Variants of a minibinder against the molybdate transport system regulatory protein

Target, the molybdate transport system regulatory protein: MLKIKIQIYCGDEIAMGPGKADLLDAIVSEGSISGAGRKLGMSYRRCWLLVDVMNRCWDMPLVATSSEGARLTERGAEILRDYRDLQEKVCTAGAQGGRALEQYVRAQPLAARAQS

Starting binder: MSKKEKEVKKQLKIMRKLLKEMKKAVKEKDAKEFDKLIDQYEEALKKAGGKEEEFKKEQLEVDYAAYGVMKEHYSQ

Co-folded model of the target and the binder:
């Protein structure tokens, strides 16, 4: 099965990728960084680091926090939407272009050779 | 009171104590202590079955206050 991971870089930092996009979706549904982390099985520190990186990588912050929780900024929602659209287009093209490769892939790998 | 209800009450007491300690860690700008405490808080919350209503506003305030402290320590 072909799996495609799209990462957008800002210098040496990953500005957006599958995990960061999932976190933005979870912030929308849960309303807080800690709640999003619980939904994704991700520690608060990990969530915080991902939010911090994103808020430093784009022309505007993607996530706004307050004592009432967390939400996406307007720019954050635009970027998330555009990233998901890109992801869908690439996955569609990949499914079409990858069929030739998948014809050679086993359903299961051969057993690893035993070593004494 | 059921065994589950007793466990939830125990975990809520732990969470209350941890929130006080997290506030202190943020005030002292101790990112490593906060990081340790928040992990313990999340574990206690899991054992409490996700019951966070009593603490939700306070936890959100702590999350917000910790933002700068975490940034200074972990962002390179």
């Amino acid at each position: 099965m072909l799996k495609i991971k799209i990462q957008i870089y800002c210098g040496d930092e990953i500005a957006m990728g599958p995990g960061k996009a999932d976190l933005l979706d979870a912030i929308v549904s849960e309303g807080s960084i800690s709640g999003a982390g619980r939904k994704l099985g991700m520690s608060y520190r990990r969530c915080w680091l991902l939010v911090d990186v994103m808020n430093r990588c784009w022309d505007m912050p993607l996530v706004a926090t307050s004592s009432e929780g967390a939400r996406l900024t307007e720019r954050g929602a635009e970027i998330l939407r555009d990233y998901r659209d890109l992801q869908e287009k690439v996955c569609t093209a990949g499914a079409q272009g990858g069929r030739a490769l998948e014809q050679y892939v086993r359903a299961q790998p051969l057993a690893a050779r035993a070593q004494s | 009171m059921s065994k589950k209800e007793k466990e939830v009450k125990k975990q809520l007491k732990i969470m209350r104590k941890l929130l006080k300690e997290m506030k202190k860690a943020v005030k002292e700008k101790d990112a490593k202590e906060f990081d340790k405490l928040i992990d313990q808080y999340e574990e206690a919350l899991k054992k409490a079955g996700g019951k966070e209503e009593e603490f939700k506003k306070e936890q959100l305030e702590v999350d917000y206050a910790a933002y700068g402290v975490m940034k200074e320590h972990y962002s390179q």

All structures and outcomes here are computed predictions, and none comes from a binding measurement.

Trial 1. K13->R changes a lysine in the binder's first helix that has no lasting contact with the target. Computed binding stays about level, so the starting design remains the reference, the best design so far. The arginine does not engage the target either. Binder E42 and D63 pick up contacts with target R38 and S34, respectively, to no evident benefit.

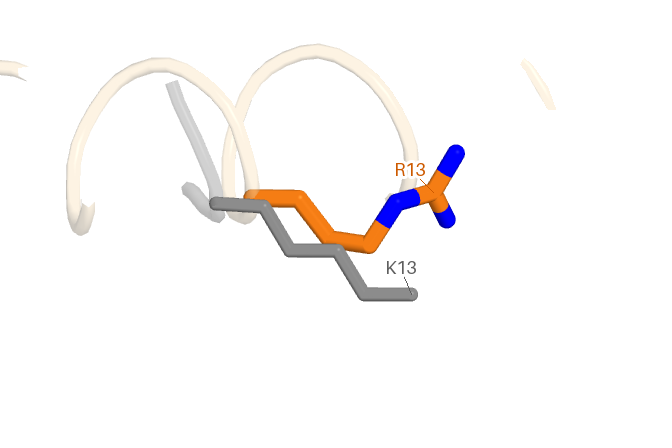
Binder K13->R, with the old side chain in gray and the new one in orange; target residues, blue in these close-ups, are too distant to appear here. Throughout, dashed lines are the polar contacts of just the one model drawn; the description keeps to bonds found in a majority of the models.

Trial 2. K71->Y replaces a lysine in the binder's third helix that lies against target W48. The mutation is expected to hurt and is dropped. The binder can no longer be placed reliably, so the tyrosine's contacts are unknown. A rigid ring may fit less readily beside W48 than a slender, flexible chain.

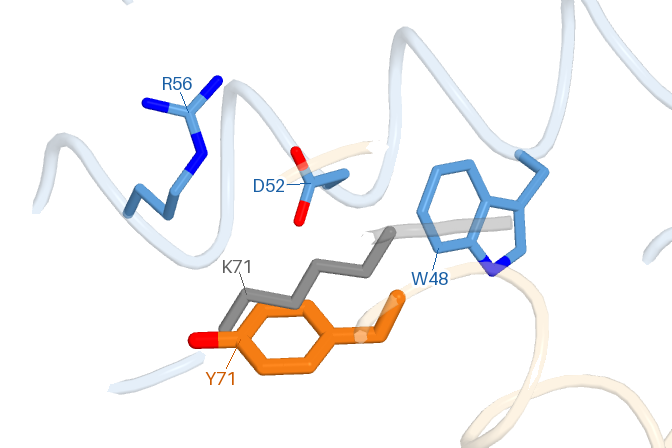
Binder K71->Y with target W48, D52 and R56.

Trial 3. M70->F alters the neighboring binder residue, which also rests on target W48. Computed binding goes down, and methionine stays. No dependable arrangement of the complex emerges. Both side chains are hydrophobic, which suggests a problem of shape: methionine can bend around an aromatic surface in ways that phenylalanine cannot.

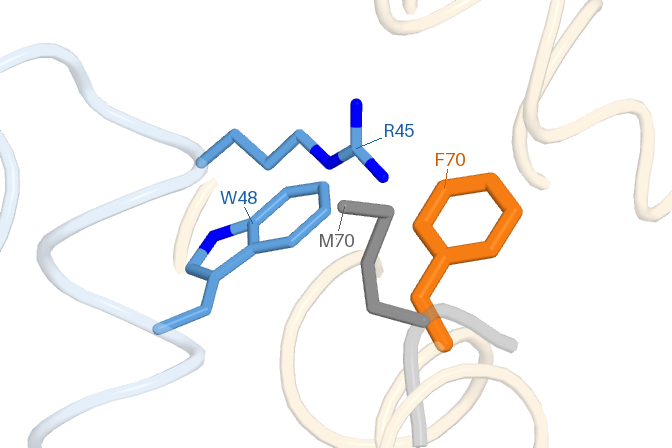
Binder M70->F with target R45 and W48.

Trial 4. Y64->H exchanges a third-helix tyrosine that leans on target T65 and S66. The modelled interface improves, and this variant becomes the reference. The histidine hydrogen-bonds to T65 and the backbone of S66, and lies along target T65, S66 and S67. Its smaller ring probably sets polar atoms at a better distance from this hydroxyl-rich stretch. Nearby, binder D63 gains a hydrogen bond to the backbone of target S34 but stops packing against target Y44.

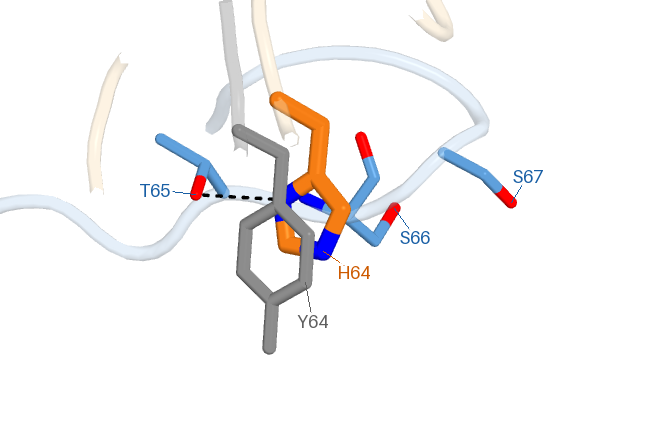
Binder Y64->H with target T65, S66 and S67.

Trial 5. E61->T shortens a third-helix glutamate that only grazes target S67. Predicted binding hardly moves, and the reference is unchanged. Threonine brushes the same serine just as lightly, so neither length nor negative charge seems to matter much here.

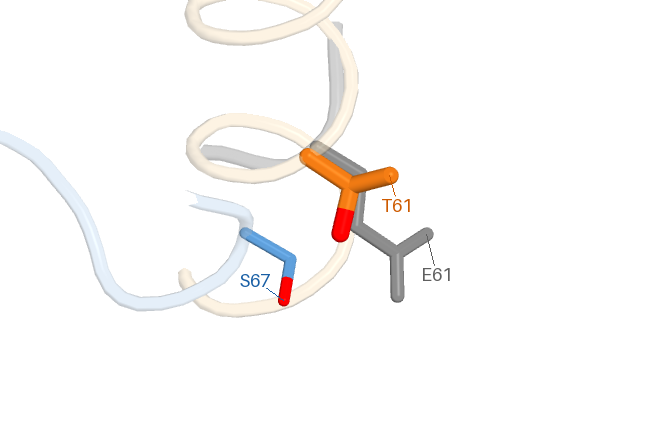
Binder E61->T with target S67.

Trial 6. D63->F replaces a third-helix aspartate that hydrogen-bonds to the side chain and backbone of target S34 and has a backbone hydrogen bond with target Y44. The variant is predicted to bind far more weakly and is set aside. It has no trustworthy bound position to inspect. A phenyl ring cannot accept the hydrogen bonds that a carboxylate does, a likely handicap at this polar site.

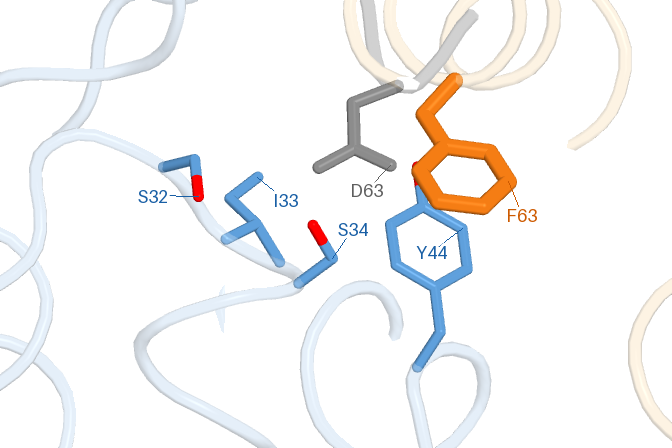
Binder D63->F with target S32, I33, S34 and Y44.

Trial 7. Y74->E changes a tyrosine near the end of the binder's third helix, where it contacts target W48. The modelled interface deteriorates, so tyrosine is retained. Where the glutamate would sit is uncertain. Although target R45 is nearby, any attraction to it apparently fails to make up for removing an aromatic surface from the tryptophan.

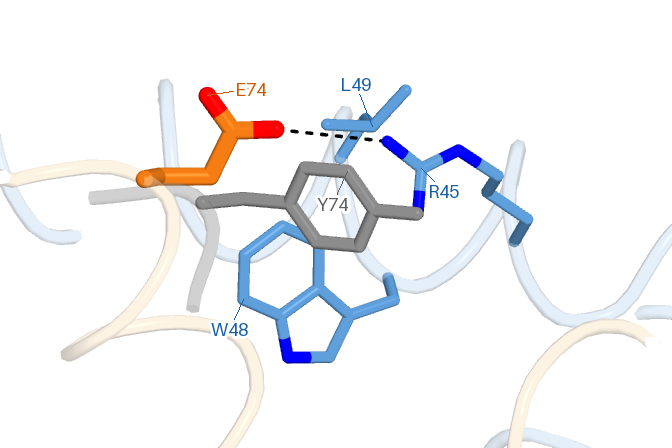
Binder Y74->E with target R45, W48 and L49.

Trial 8. K71->W substitutes the binder lysine that, in the current reference, both touches target W48 and forms a salt bridge with target D52. Computed binding falls, and the reference stands. The prediction does not settle on a bound arrangement. Tryptophan and tyrosine both remove the positive charge and add rigid bulk, and either change could explain why lysine fares better.

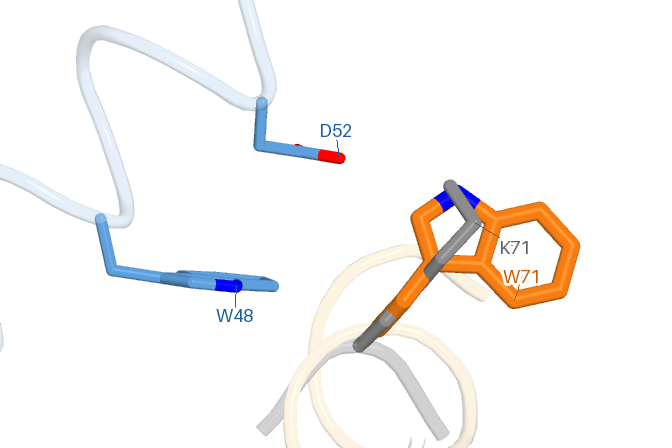
Binder K71->W with target W48 and D52.

Trial 9. D35->E lengthens an acidic residue in the binder's second helix. In the reference, this aspartate lies against target R45 without the salt bridge seen in the starting model. Computed binding goes up sharply, and the new reference carries Y64->H + D35->E. Glutamate both packs against R45 and forms the salt bridge, probably because its extra methylene lets the charges meet comfortably. Binder I38 and D39 gain contacts with target S34 and S43, respectively, while binder L45 and E52 let go of target R38, so the effect may extend beyond one pair.

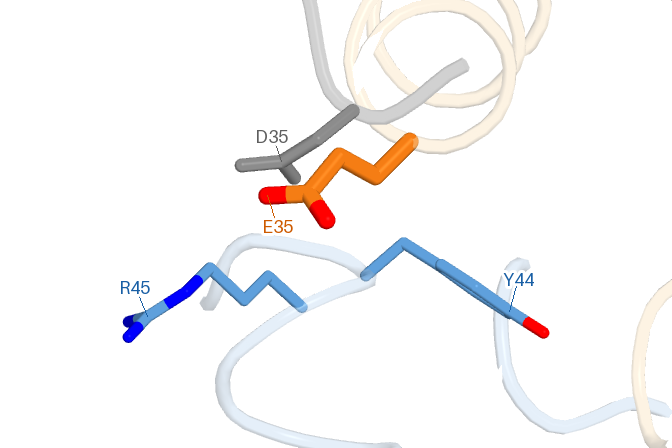
Binder D35->E with target Y44 and R45.

Trial 10. K32->E reverses the charge of a second-helix lysine that sits close to the likewise positive target R45. The mutation is expected to make little difference and is not kept. The like-charge pairing disappears, but glutamate finds no stable partner. Any repulsion from the lysine is presumably mild.

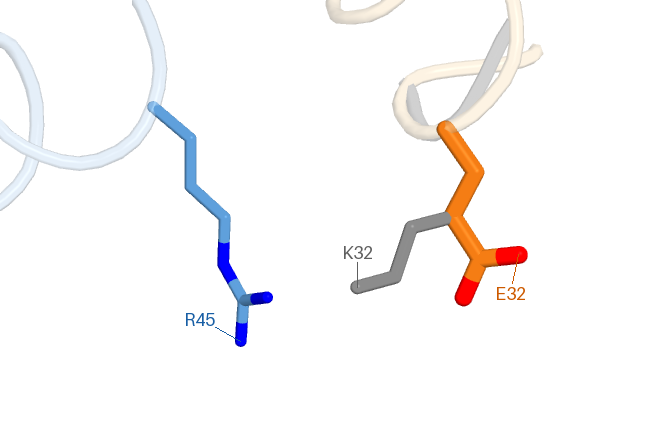
Binder K32->E with target R45.

Trial 11. H64->N replaces the binder histidine that now hydrogen-bonds to target T65 and rests against T65 and S66. The modelled interface deteriorates badly, and histidine stays. Asparagine instead touches target S67 and hydrogen-bonds to its backbone. The binder shifts, and its E42 loses hold of target S34 while its L45 and E52 return to target R38. Taken with the tyrosine result, this suggests that the site needs histidine's particular reach and geometry as well as polarity.

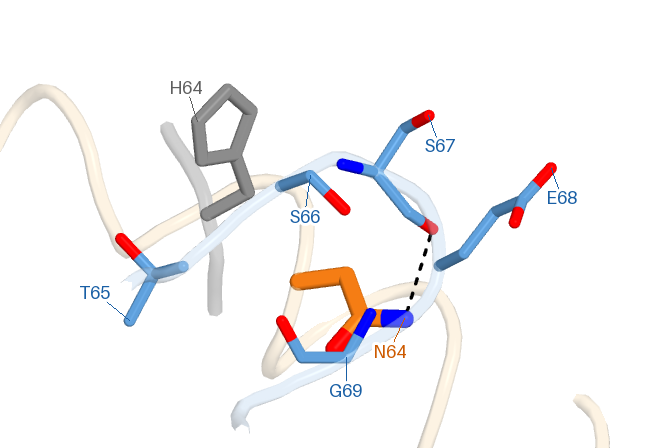
Binder H64->N with target T65, S66, S67, E68 and G69.

Trial 12. K57->Q neutralizes a third-helix lysine in glancing contact with target S67. Computed binding is essentially unchanged, as is the reference. Glutamine does form a hydrogen bond to the S67 backbone. At the rim of an interface, such a bond may be worth little more than the bonds to water that it replaces.

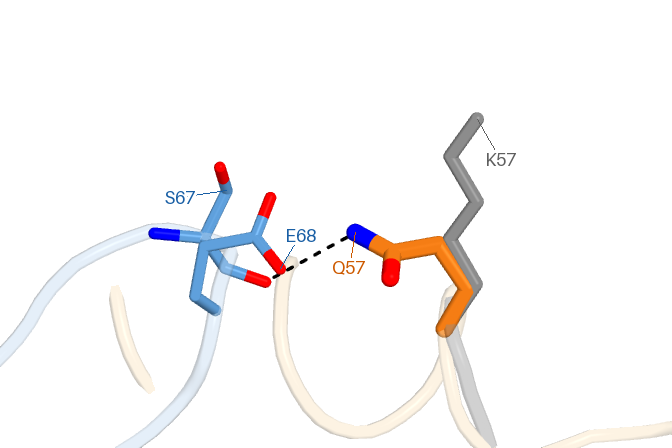
Binder K57->Q with target S67 and E68.

Trial 13. D39->I swaps out a second-helix aspartate that sits against target S43 and hydrogen-bonds to the backbone of target Y44. The mutation is expected to hurt greatly and is discarded. Isoleucine makes no persistent contact, and binder I38 and E42 both part from target S34. The aspartate likely anchors this helix through a bond that a hydrocarbon side chain cannot supply.

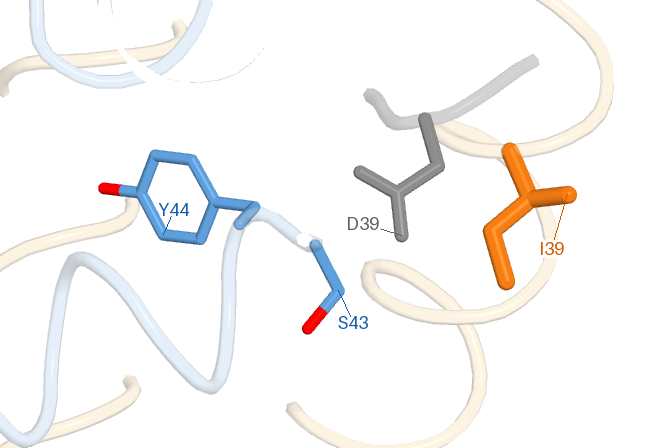
Binder D39->I with target S43 and Y44.

Trial 14. H73->R changes a histidine in the binder's third helix that has no regular partner on the target. Computed binding drops steeply, so the reference holds. Arginine has no partner either. Elsewhere, binder D39 loses target S43 and Y44, and binder E42 stops packing against target S34, while binder Q59, H64 and Y67 gain hydrogen bonds. The second helix may be less well seated, but the contacts do not explain how position 73 would cause that.

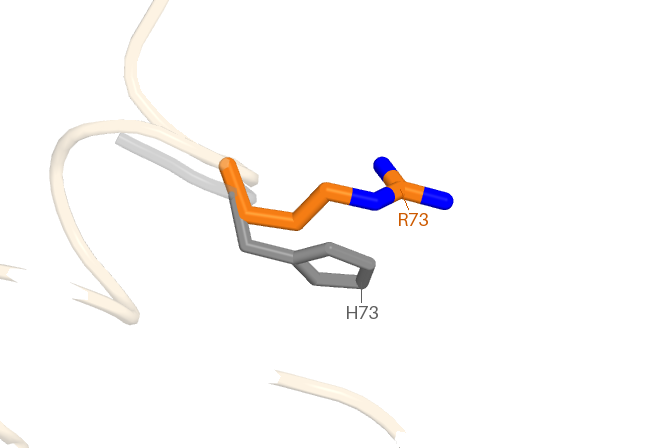
Binder H73->R, with no target residue near enough to be shown.

Trial 15. M70->V shortens the binder methionine, which now spans target Y44 and W48. Much weaker binding is predicted, and the mutation is not carried forward. The complex is too uncertain for its contacts to be read. Valine probably cannot reach both rings, and its branching is less suited to a helix. Since phenylalanine also loses ground, the position seems to need length and flexibility together.

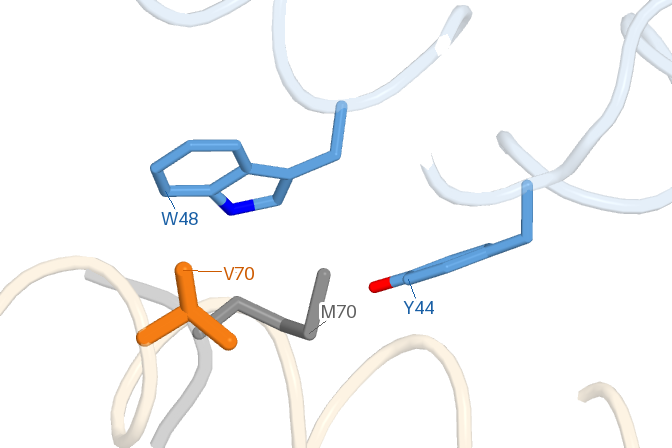
Binder M70->V with target Y44 and W48.

Trial 16. D63->E extends the binder aspartate, whose contact in this reference is a hydrogen bond to target S34. The variant is predicted to bind more tightly and becomes the reference, with Y64->H + D35->E + D63->E. Glutamate keeps that bond, adds bonds to the backbone of target I33 and S34, and nestles against target S34 and Y44. Binder Q59 also gains a hydrogen bond to S34. The longer chain plausibly brings its carboxylate closer to the backbone NH groups exposed at the start of a target helix.

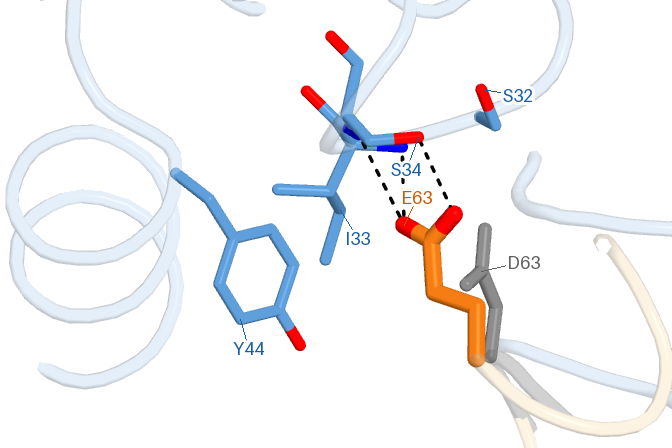
Binder D63->E with target S32, I33, S34 and Y44.

Trial 17. E63->Y puts an aromatic ring in place of that glutamate, which hydrogen-bonds to target I33 and S34 and touches target Y44. Computed binding goes down a long way, and glutamate is kept. Tyrosine merely lies against S34, with the hydrogen bonds gone, and binder Q59 and E61 lose their contacts too. As with phenylalanine, a bulky neutral ring appears to be a poor substitute for a carboxylate, even when it carries a hydroxyl.

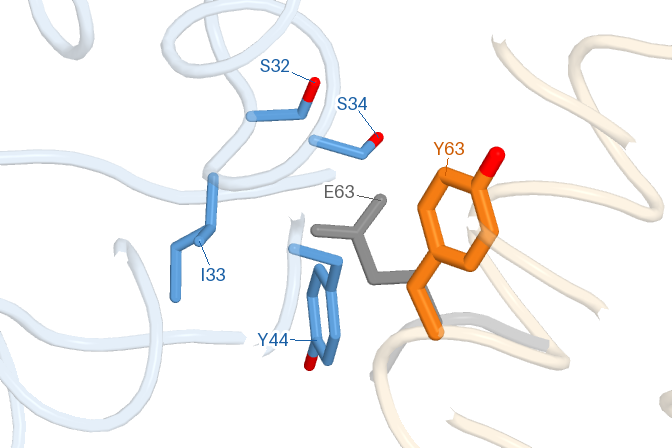
Binder E63->Y with target S32, I33, S34 and Y44.

Trial 18. Q59->I replaces the third-helix glutamine that hydrogen-bonds to target S34. The modelled interface is about as good as before, and the reference stays. Isoleucine has no sustained contact with the target, so the glutamine's bond looks dispensable, perhaps because binder E42 and E63 already engage the same serine.

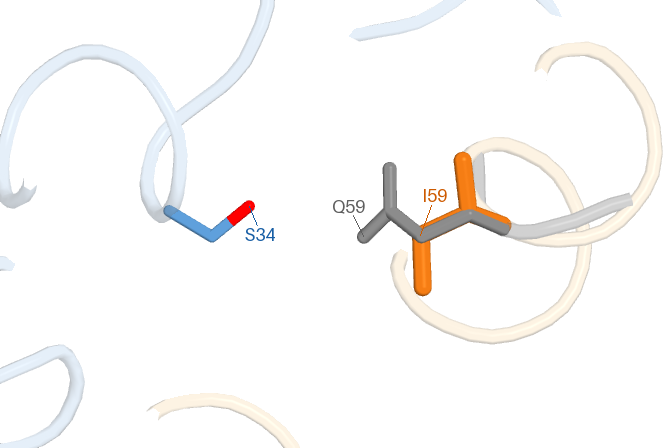
Binder Q59->I with target S34.

The best design overall is the variant from trial 16, carrying D35->E + D63->E + Y64->H. It is predicted to bind far more tightly than the starting binder, and its interface is modelled with confidence.

Final binder: MSKKEKEVKKQLKIMRKLLKEMKKAVKEKDAKEFEKLIDQYEEALKKAGGKEEEFKKEQLEVEHAAYGVMKEHYSQ

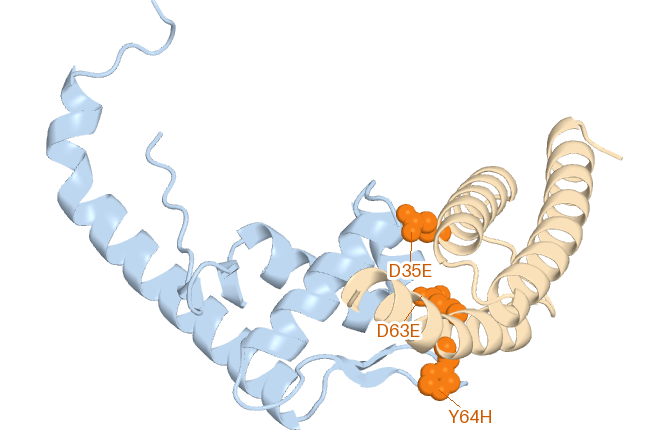
The whole final complex, with the target in pale blue, the binder in pale orange and the side chains from D35->E + D63->E + Y64->H as orange spheres.

Against this target, the predictions favor acidic side chains of suitable reach. Glutamate is preferred to aspartate at binder position 35, facing target R45, and at 63, facing the backbone of target I33 and S34. Binder D39 appears to secure the second helix at target S43 and Y44. At binder position 64, histidine suits the target's T65 to S67 stretch better than tyrosine or asparagine.

Around target W48, the predictions favor a flexible methionine at binder position 70, a lysine at 71 that can also pair with target D52, and a tyrosine at 74. Binder F34 and I38 cover target Y44, binder E42 links target S34 and R38, and binder Y67 lies among target I33, W48 and T65, though no trial tests these positions.

The changes to avoid, by these predictions, are aromatic rings at binder positions 63, 70 and 71, valine at 70, isoleucine at 39, glutamate at 74 and, for unclear reasons, arginine at 73. The substitutions tried at 13, 32, 57, 59 and 61 leave computed binding about the same, even when they add or remove a hydrogen bond.